# A nanobody against a TusA family sulfurtransferase

The target was a sulfurtransferase TusA family protein from Candidatus Bipolaricaulota, and the sequence used may represent one domain of it.

Target sequence: MTRHHSSQKVLDLRGLKCPLTFVHLRLAFEEMNAGQLLRILIDDKLASVDVPKNAELEGHQVLSVKTLSDQLWEVCVRKAPFSDSPAS

The binder was a nanobody (VHH), which began as: QVQLVETGGGLVQAGGSLRLSCAASGNLSSHNVLGWYRQAPGKQRELVAAIQSAEVSDYADSVQGRFTISRDNAKNAVYLQMNSLTPEDTAVYFCNAILIDPRDRGKYRFYWGQGTQVTVSS

Predicted starting complex, target first:
Amino acid sequence: MTRHHSSQKVLDLRGLKCPLTFVHLRLAFEEMNAGQLLRILIDDKLASVDVPKNAELEGHQVLSVKTLSDQLWEVCVRKAPFSDSPAS
Amino acid sequence: QVQLVETGGGLVQAGGSLRLSCAASGNLSSHNVLGWYRQAPGKQRELVAAIQSAEVSDYADSVQGRFTISRDNAKNAVYLQMNSLTPEDTAVYFCNAILIDPRDRGKYRFYWGQGTQVTVSS
Repeated sequence: MTRHHSSQKVLDLRGLKCPLTFVHLRLAFEEMNAGQLLRILIDDKLASVDVPKNAELEGHQVLSVKTLSDQLWEVCVRKAPFSDSPAS
Repeated sequence: QVQLVETGGGLVQAGGSLRLSCAASGNLSSHNVLGWYRQAPGKQRELVAAIQSAEVSDYADSVQGRFTISRDNAKNAVYLQMNSLTPEDTAVYFCNAILIDPRDRGKYRFYWGQGTQVTVSS
């Protein structure tokens, strides 16, 4: 039986704090194609602020930051399309 | 600038132990995170263990209870004690340092060592 690939990658960062979250975030983006969506799960309040900031600093588009419950955040990011395009 | 130098890799029989060491040069502070990652052929690099302080560490599920990370702040060094090794632990092990840039809010720098080969024979 062939498993279907999701059109959206999920990165579970629960149990992690910054800056460890950024290593995992970078590794996840390295596996992705430009324009692909990443859904990130976070259970640390400081990381819920710093992760979307870091994604923007690296040039990716933060689409949403949602508080799902008292200790659960969801961040949705689109990987930047510009990794190898020259200015024109 | 930070240089990371790994030592302690090699060939070991299954069930055996190895201790990896990584010395970090440069101006690291106790707020930086040191860690070990590994990469087997054809696989993505994965976290093995990371440590910020004696009270703040994290382990991959696959190594929990068998591996112990520790840090010597005076030497800016990180160690990985690897016990009960299996052939599935065979990989290149990389030392990693994460530095917070005090001049640029929210910016982190990542440094990687060259890696040390660990081979566990059956």

Residues are numbered sequentially along each chain, not by an antibody scheme. The site on the target was mostly helical. A loop of Lys17, Cys18 and Pro19 led into a helical stretch presenting Leu20, Thr21, Phe22, Val23, His24, Arg26, Leu27 and Glu30, while another supplied Leu46, Asp50, Lys53, Asn54 and Leu57.

In the starting model, the binder's CDR1 residue Val33 rested on target Pro19. Framework Tyr37 lay against target Val23 and Leu27, and framework Gln44 against target Glu31. From CDR3, Tyr108 met target Phe22 and Phe110 met target Arg26.

Each variant was built on the best design so far and compared with it, and all substitutions were in the binder. The structures and effects on binding came from calculation, not experiment.

## CDR3 near target Phe22 and Val23

The CDR3 substitution p.Ile98Lys made predicted binding weaker. The isoleucine had only grazed target Val23, and the lysine variant could not be placed reliably, leaving no new contacts to interpret. A positive charge may have been unwelcome beside this nonpolar part of the helix. Ile98 was retained.

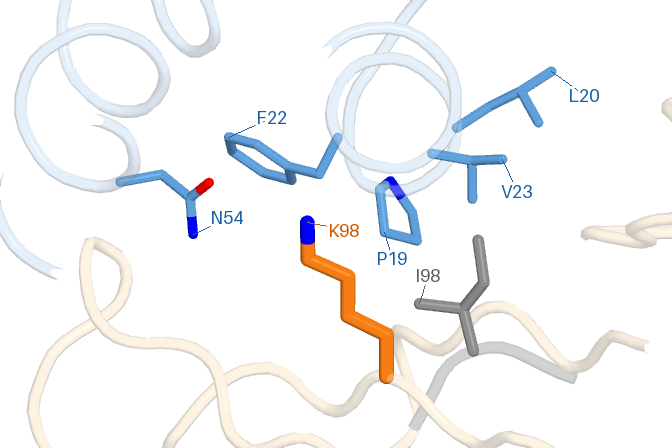
The site of p.Ile98Lys, with the old side chain in gray, the new one in orange, and target Pro19, Leu20, Phe22, Val23 and Asn54 in blue. Only one of the repeated predictions is pictured each time, with dashes for its possible hydrogen bonds; only those that persist from model to model count as bonds in the text.

With p.Tyr108Phe, also in CDR3, the modelled interaction was essentially unchanged. Phenylalanine kept the tyrosine's contact with target Phe22 and also leaned against target Asn54. The two side chains differ only by a hydroxyl, which therefore seemed to contribute little. The substitution was not adopted.

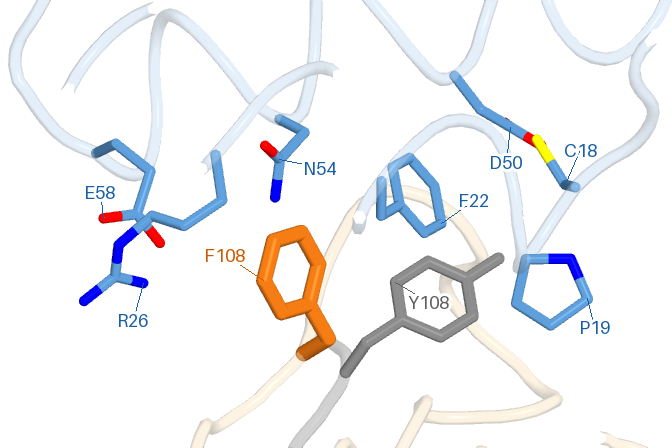
A close view of p.Tyr108Phe among target residues including Pro19, Phe22, Arg26 and Asn54.

The p.Tyr108Met variant was predicted to bind about as well as the starting design. Methionine lay against target Phe22 as tyrosine had, suggesting that a flexible nonpolar chain could cover this ring about as effectively as an aromatic partner. The binder kept Tyr108.

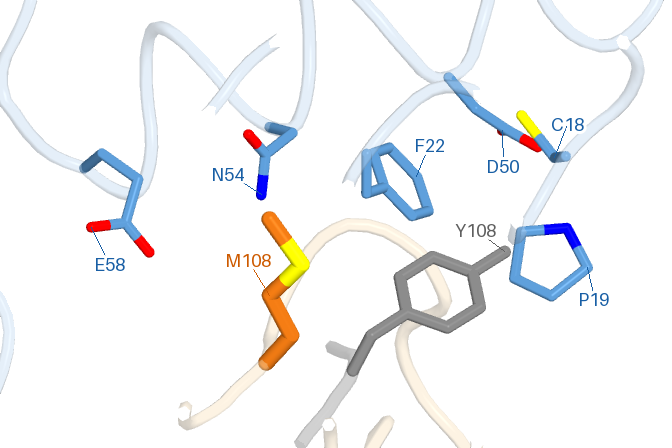
The p.Tyr108Met substitution, shown with target residues including Cys18, Pro19, Phe22 and Asn54.

## The edge of CDR2

In CDR2, p.Ala54Asp left predicted binding about the same. Neither the alanine nor the aspartate made lasting contact with the target, so the added charge probably had nothing close by to attract or repel. The starting sequence remained the best design so far.

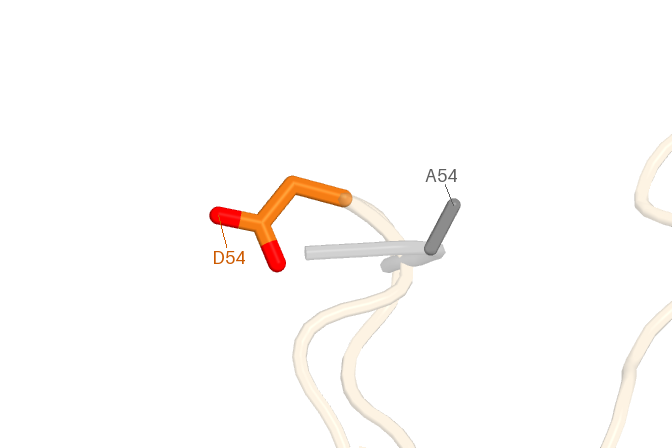
The p.Ala54Asp substitution, with the old binder overlaid on the new pose and no target residue near enough to be drawn.

## The target surface from Pro19 to Arg26

The modelled interaction got stronger with p.Phe110Asp in CDR3. Phenylalanine had simply rested against target Arg26, whereas aspartate formed a salt bridge with it. Binder Tyr37 and Asn96 also gained hydrogen bonds to that arginine, and binder Gln52 gained one to the backbone of target Cys18. Binder Tyr37 lost its contact with target Val23, as did binder Gln44 with target Glu31.

Arginine ends in a positively charged group that can donate hydrogen bonds in several directions, and surrounding it with acceptors plausibly outweighed the lost packing. This variant became the best design so far, and Asp110 was carried forward.

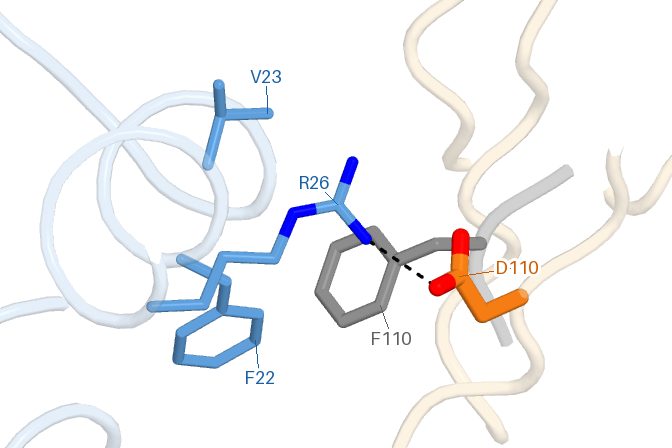
The p.Phe110Asp substitution beside target Phe22, Val23 and Arg26.

A variant combining p.His31Asn in CDR1 with p.Tyr108Gln was predicted to bind worse. Binder position 31 only brushed target Pro19, before and after. Gln108 gave up the contact with target Phe22 and merely skimmed target Asn54 and Glu58. Binder Gln52 traded its hydrogen bond to target Cys18 for contact with Pro19, while binder Gln44 and Val56 reached target Glu31 and Leu20, respectively.

Loss of nonpolar cover over Phe22 was a reasonable explanation, given that phenylalanine and methionine had been tolerated at position 108. However, neither substitution was tested alone, so the effect could not be assigned to one of them. Both were dropped.

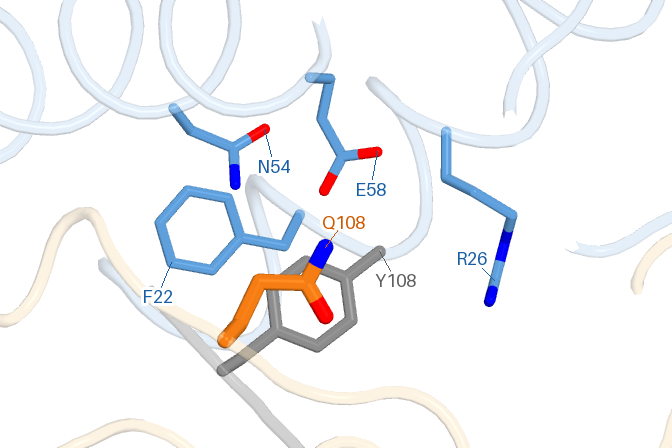
The p.Tyr108Gln substitution with target Phe22, Arg26, Asn54 and Glu58.

Predicted binding held roughly steady after p.Val33Trp in CDR1. Like valine, tryptophan touched target Pro19 and Leu20, but the binder shifted on the target. Binder Tyr37 exchanged its hydrogen bond to target Arg26 for contact with Val23, and binder Gln44 gained packing and a hydrogen bond with target Glu31. The salt bridge from binder Arg45 to target Glu30 disappeared, along with the bond from binder Gln52 to target Cys18. The larger ring seemed to be accommodated through a rearrangement whose gains and losses balanced, and Val33 stayed.

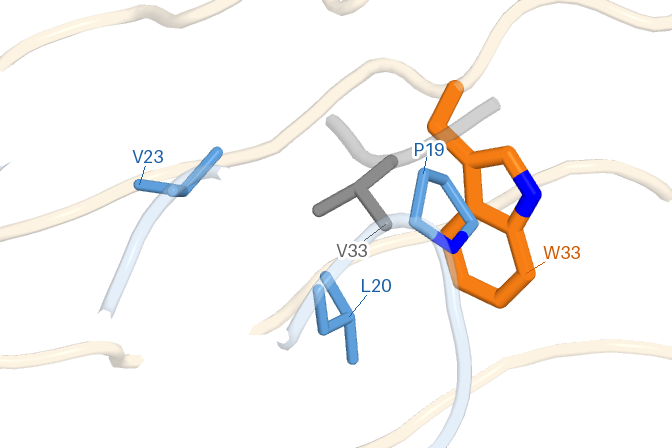
A close view of p.Val33Trp next to target Pro19, Leu20 and Val23.

With p.Asp110Leu, the modelled interaction got weaker. The salt bridge to target Arg26 gave way to a glancing contact. The hydrogen bonds that had arrived with the aspartate also went: those from binder Tyr37 and Asn96 to Arg26, and from binder Gln52 to target Cys18. Leucine is branched much like aspartate but is nonpolar, which supported the inference that this position benefited from polar chemistry more than from shape. Asp110 was kept.

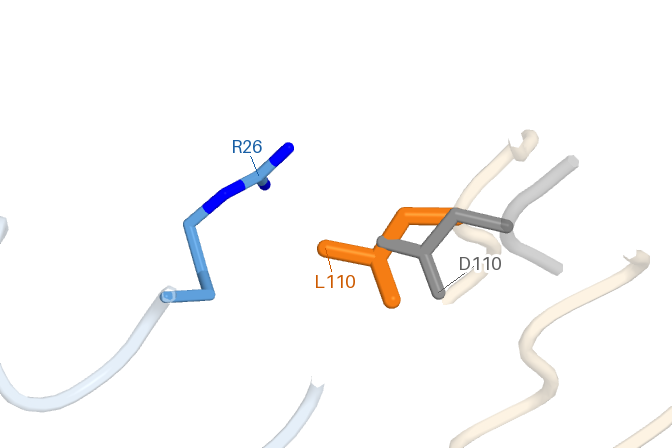
The p.Asp110Leu substitution and target Arg26.

## CDR3 near target Asn54 and Leu57, with CDR1 and CDR2

The CDR3 variant p.Lys107Arg was predicted to bind better. Lysine had scarcely reached target Leu57, whereas arginine settled against it. Both residues are positive, so the gain probably came from arginine's longer reach and broad, flat end group. It occurred despite the loss of the salt bridge between binder Arg45 and target Glu30. The best design so far now carried Arg107 and Asp110.

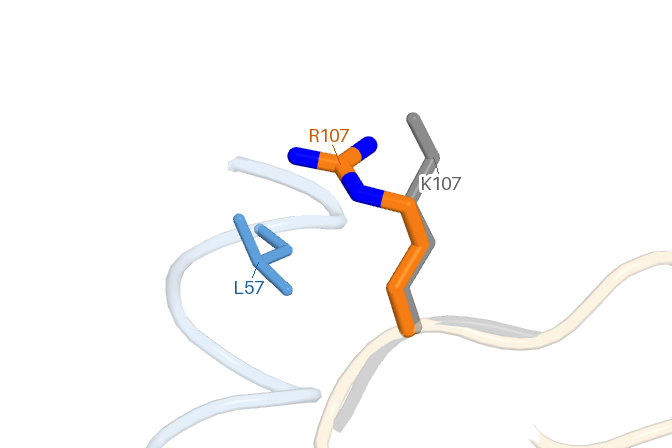
The p.Lys107Arg substitution beside target Leu57.

Pairing p.Asp58Asn in CDR2 with p.Tyr108Trp made predicted binding weaker. Asn58 preserved the aspartate's hydrogen bond to target His24 but not its packing there. Trp108 spread beyond target Phe22 to touch Arg26 and Asn54, and hydrogen-bonded to the latter. Binder Tyr37, Gln52 and Val56 gained contacts with target Leu27, Pro19 and Leu20, respectively.

Against this, binder Gln52 and Ile100 lost their hold on target Cys18, and binder Asn96 lost its hydrogen bond to target Arg26. The new contacts apparently did not compensate, although this variant alone could not separate the substitutions. Neither was carried forward.

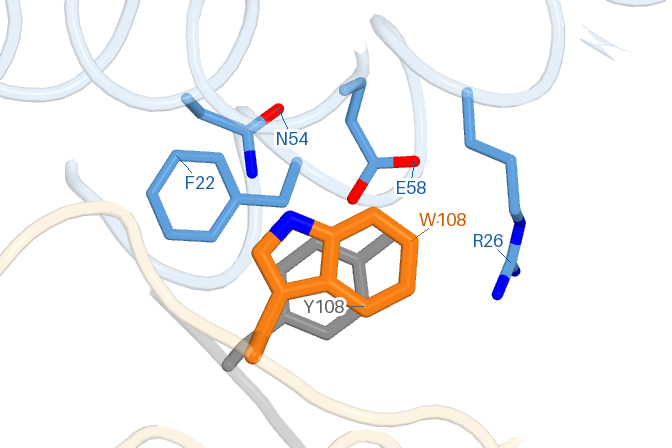
The p.Tyr108Trp substitution from the paired variant, with target Phe22, Arg26, Asn54 and Glu58.

On its own, p.Tyr108Trp was also predicted to bind worse. The tryptophan again reached target Arg26 and Asn54 in addition to Phe22, and binder Tyr37 and Gln52 again met target Leu27 and Pro19. Binder Gln52 and Ile100 lost their interactions with target Cys18, and binder Asp58 no longer lay against target His24. Tryptophan was thus sufficient to do harm, perhaps because its bulk disturbed the fit elsewhere in a way that phenylalanine and methionine had not. Tyr108 remained.

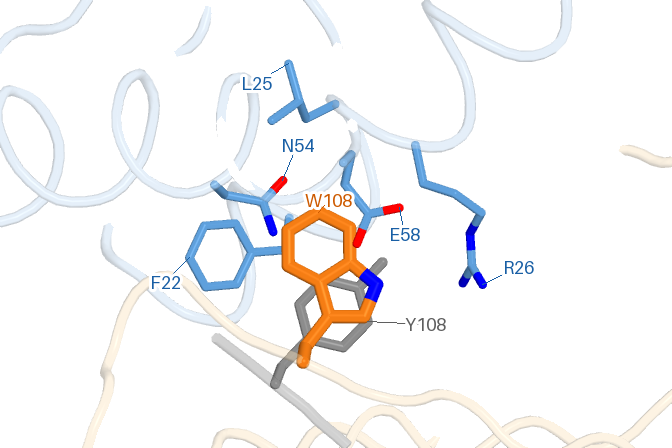
The single substitution p.Tyr108Trp among target Phe22, Leu25, Arg26, Asn54 and Glu58.

When p.Gln52Tyr in CDR2 accompanied p.Tyr108Trp, the modelled interaction was weaker than that of the best design so far. Tyr52 rested on target Pro19 in place of the glutamine's hydrogen bond to the Cys18 backbone. Trp108 contacted target Phe22, Arg26 and Asn54, with a hydrogen bond to Asn54, and binder Val56 reached target Leu20. Binder Asp58 and Ile100 lost packing with target His24 and Cys18, and binder Asn96 lost its bond to target Arg26. An aromatic ring can sit well on proline, but it did not appear to offset the tryptophan, and the pair was discarded.

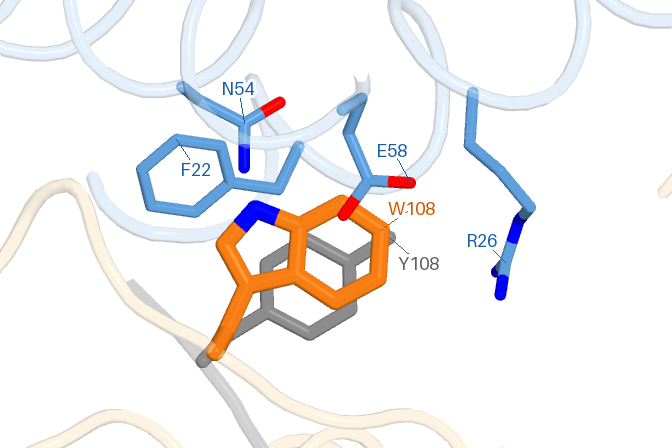
A close view of p.Tyr108Trp in this variant, with target Phe22, Arg26, Asn54 and Glu58.

Predicted binding was far weaker with p.Gly106Gln in CDR3. The backbone hydrogen bond from this position to target Asn54 survived, and the new side chain touched target Asp50 and Lys53 and hydrogen-bonded to Asp50. Binder Arg45 regained its salt bridge with target Glu30, and binder Tyr108 reached target Pro19. Meanwhile, binder Ile100 came away from target Cys18 and Phe22, and binder Asn96 lost its bond to target Arg26.

These contacts did not explain so large a drop. Glycine can adopt backbone angles that strain other residues, so one possibility was that the loop needed this freedom. Gly106 was retained.

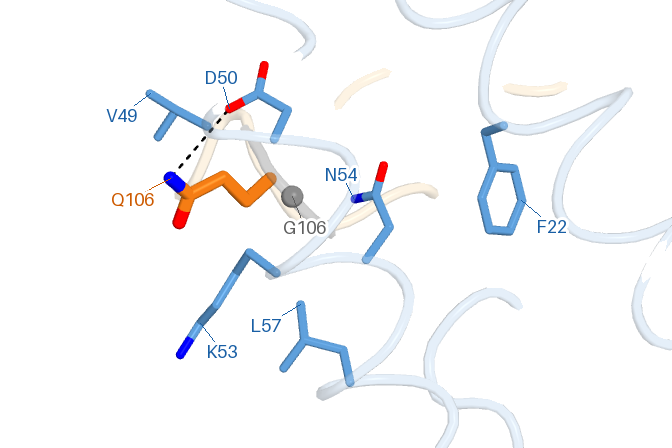
The p.Gly106Gln substitution among target residues including Asp50, Lys53, Asn54 and Leu57.

The combination of p.Val33Ala and p.Tyr108Trp was predicted to bind worse. Alanine maintained the valine's contacts with target Pro19 and Leu20, while Trp108 touched target Arg26 as well as Phe22. Binder Gln52 gained contact with target Leu20, but binder Leu47 parted from target Leu27, and binder Asn96 and Ile98 lost their interactions with Arg26. A smaller residue in CDR1 did not seem to make up for the larger one in CDR3, and neither was kept.

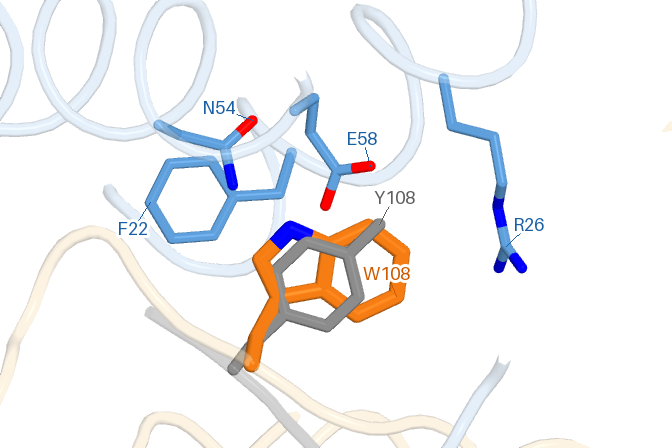
Target Phe22, Arg26, Asn54 and Glu58 around the p.Tyr108Trp substitution.

## Around target His24 and Arg26

In CDR2, p.Asp58Leu made no appreciable difference to predicted binding. Leucine stayed against target His24 but could not reproduce the aspartate's hydrogen bond. Binder Gln52 gained contact with target Leu20, binder Ile98 moved from target Arg26 to Pro19, and binder Asn96 lost its bond to Arg26. Nonpolar contact may have balanced the missing hydrogen bonds. The best design so far kept Asp58.

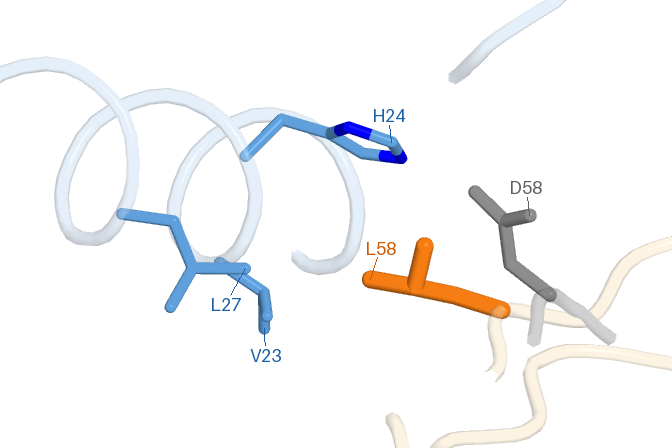
The p.Asp58Leu substitution near target Val23, His24 and Leu27.

Together, the CDR3 substitutions p.Asn96Glu and p.Asp110Gln made the modelled interaction stronger. The positions exchanged roles at target Arg26: position 96 went from a hydrogen bond to a salt bridge, and position 110 from a salt bridge to a hydrogen bond. Gln110 also lay against target Phe22. Binder Ile98 shifted from target Arg26 to Phe22, binder Tyr108 reached target Pro19, and binder Ile100 lost contact with target Cys18 and Phe22.

The pair probably helped by keeping a negative partner for the arginine while letting the longer glutamine reach the neighboring ring. Neither substitution was tested separately, so the credit belonged to the combination, and both were kept.

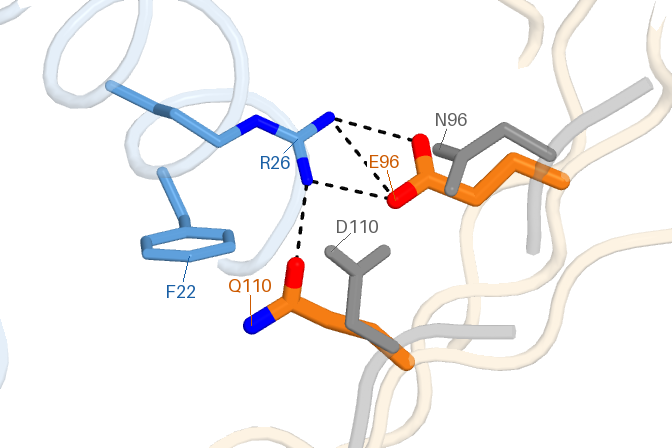
The substitutions p.Asp110Gln and p.Asn96Glu with target Phe22 and Arg26.

## The complete interface

The best design overall carried p.Asn96Glu, p.Lys107Arg and p.Phe110Gln relative to the starting nanobody, and it was predicted to bind far better than that sequence. Its interface was modelled with moderate confidence.

Final sequence: QVQLVETGGGLVQAGGSLRLSCAASGNLSSHNVLGWYRQAPGKQRELVAAIQSAEVSDYADSVQGRFTISRDNAKNAVYLQMNSLTPEDTAVYFCEAILIDPRDRGRYRQYWGQGTQVTVSS

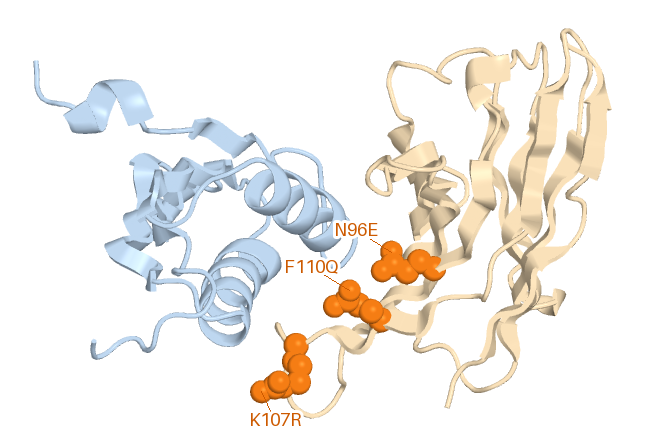
The whole final complex, with the target in pale blue, the binder in pale orange and the side chains that differ from the start as orange spheres.

The predictions favored an acidic side chain beside target Arg26, supported by hydrogen-bonding neighbors. Binder Asp110 could supply the charge, but Glu96 with Gln110 did better, with framework Tyr37 bonding to the same arginine. Nearby, framework Arg45 formed a salt bridge with target Glu30 in the final model, although it also lay close to the like charge of Arg26.

The target's nonpolar patch was matched by binder Val33 on Pro19 and Leu20, binder Leu47 on Val23 and Leu27, and binder Ile98, Ile100 and Tyr108 around Pro19 and Phe22. Position 108 suited a largely nonpolar side chain smaller than tryptophan, with tyrosine, phenylalanine and methionine faring alike. In CDR2, Gln52 bonded to the backbone of target Cys18 and Asp58 to target His24, though leucine served about as well at position 58.

Along the other helical stretch, binder Asp104 and Arg105 paired with the opposite charges of target Lys53 and Asp50, but were never varied. The predictions favored glycine at binder position 106, whose backbone bonded to target Asn54, and arginine at 107 against target Leu57. They disfavored lysine at 98, tryptophan and possibly glutamine at 108, phenylalanine or leucine in place of aspartate at 110, and above all glutamine at 106, even though that side chain made new contacts of its own.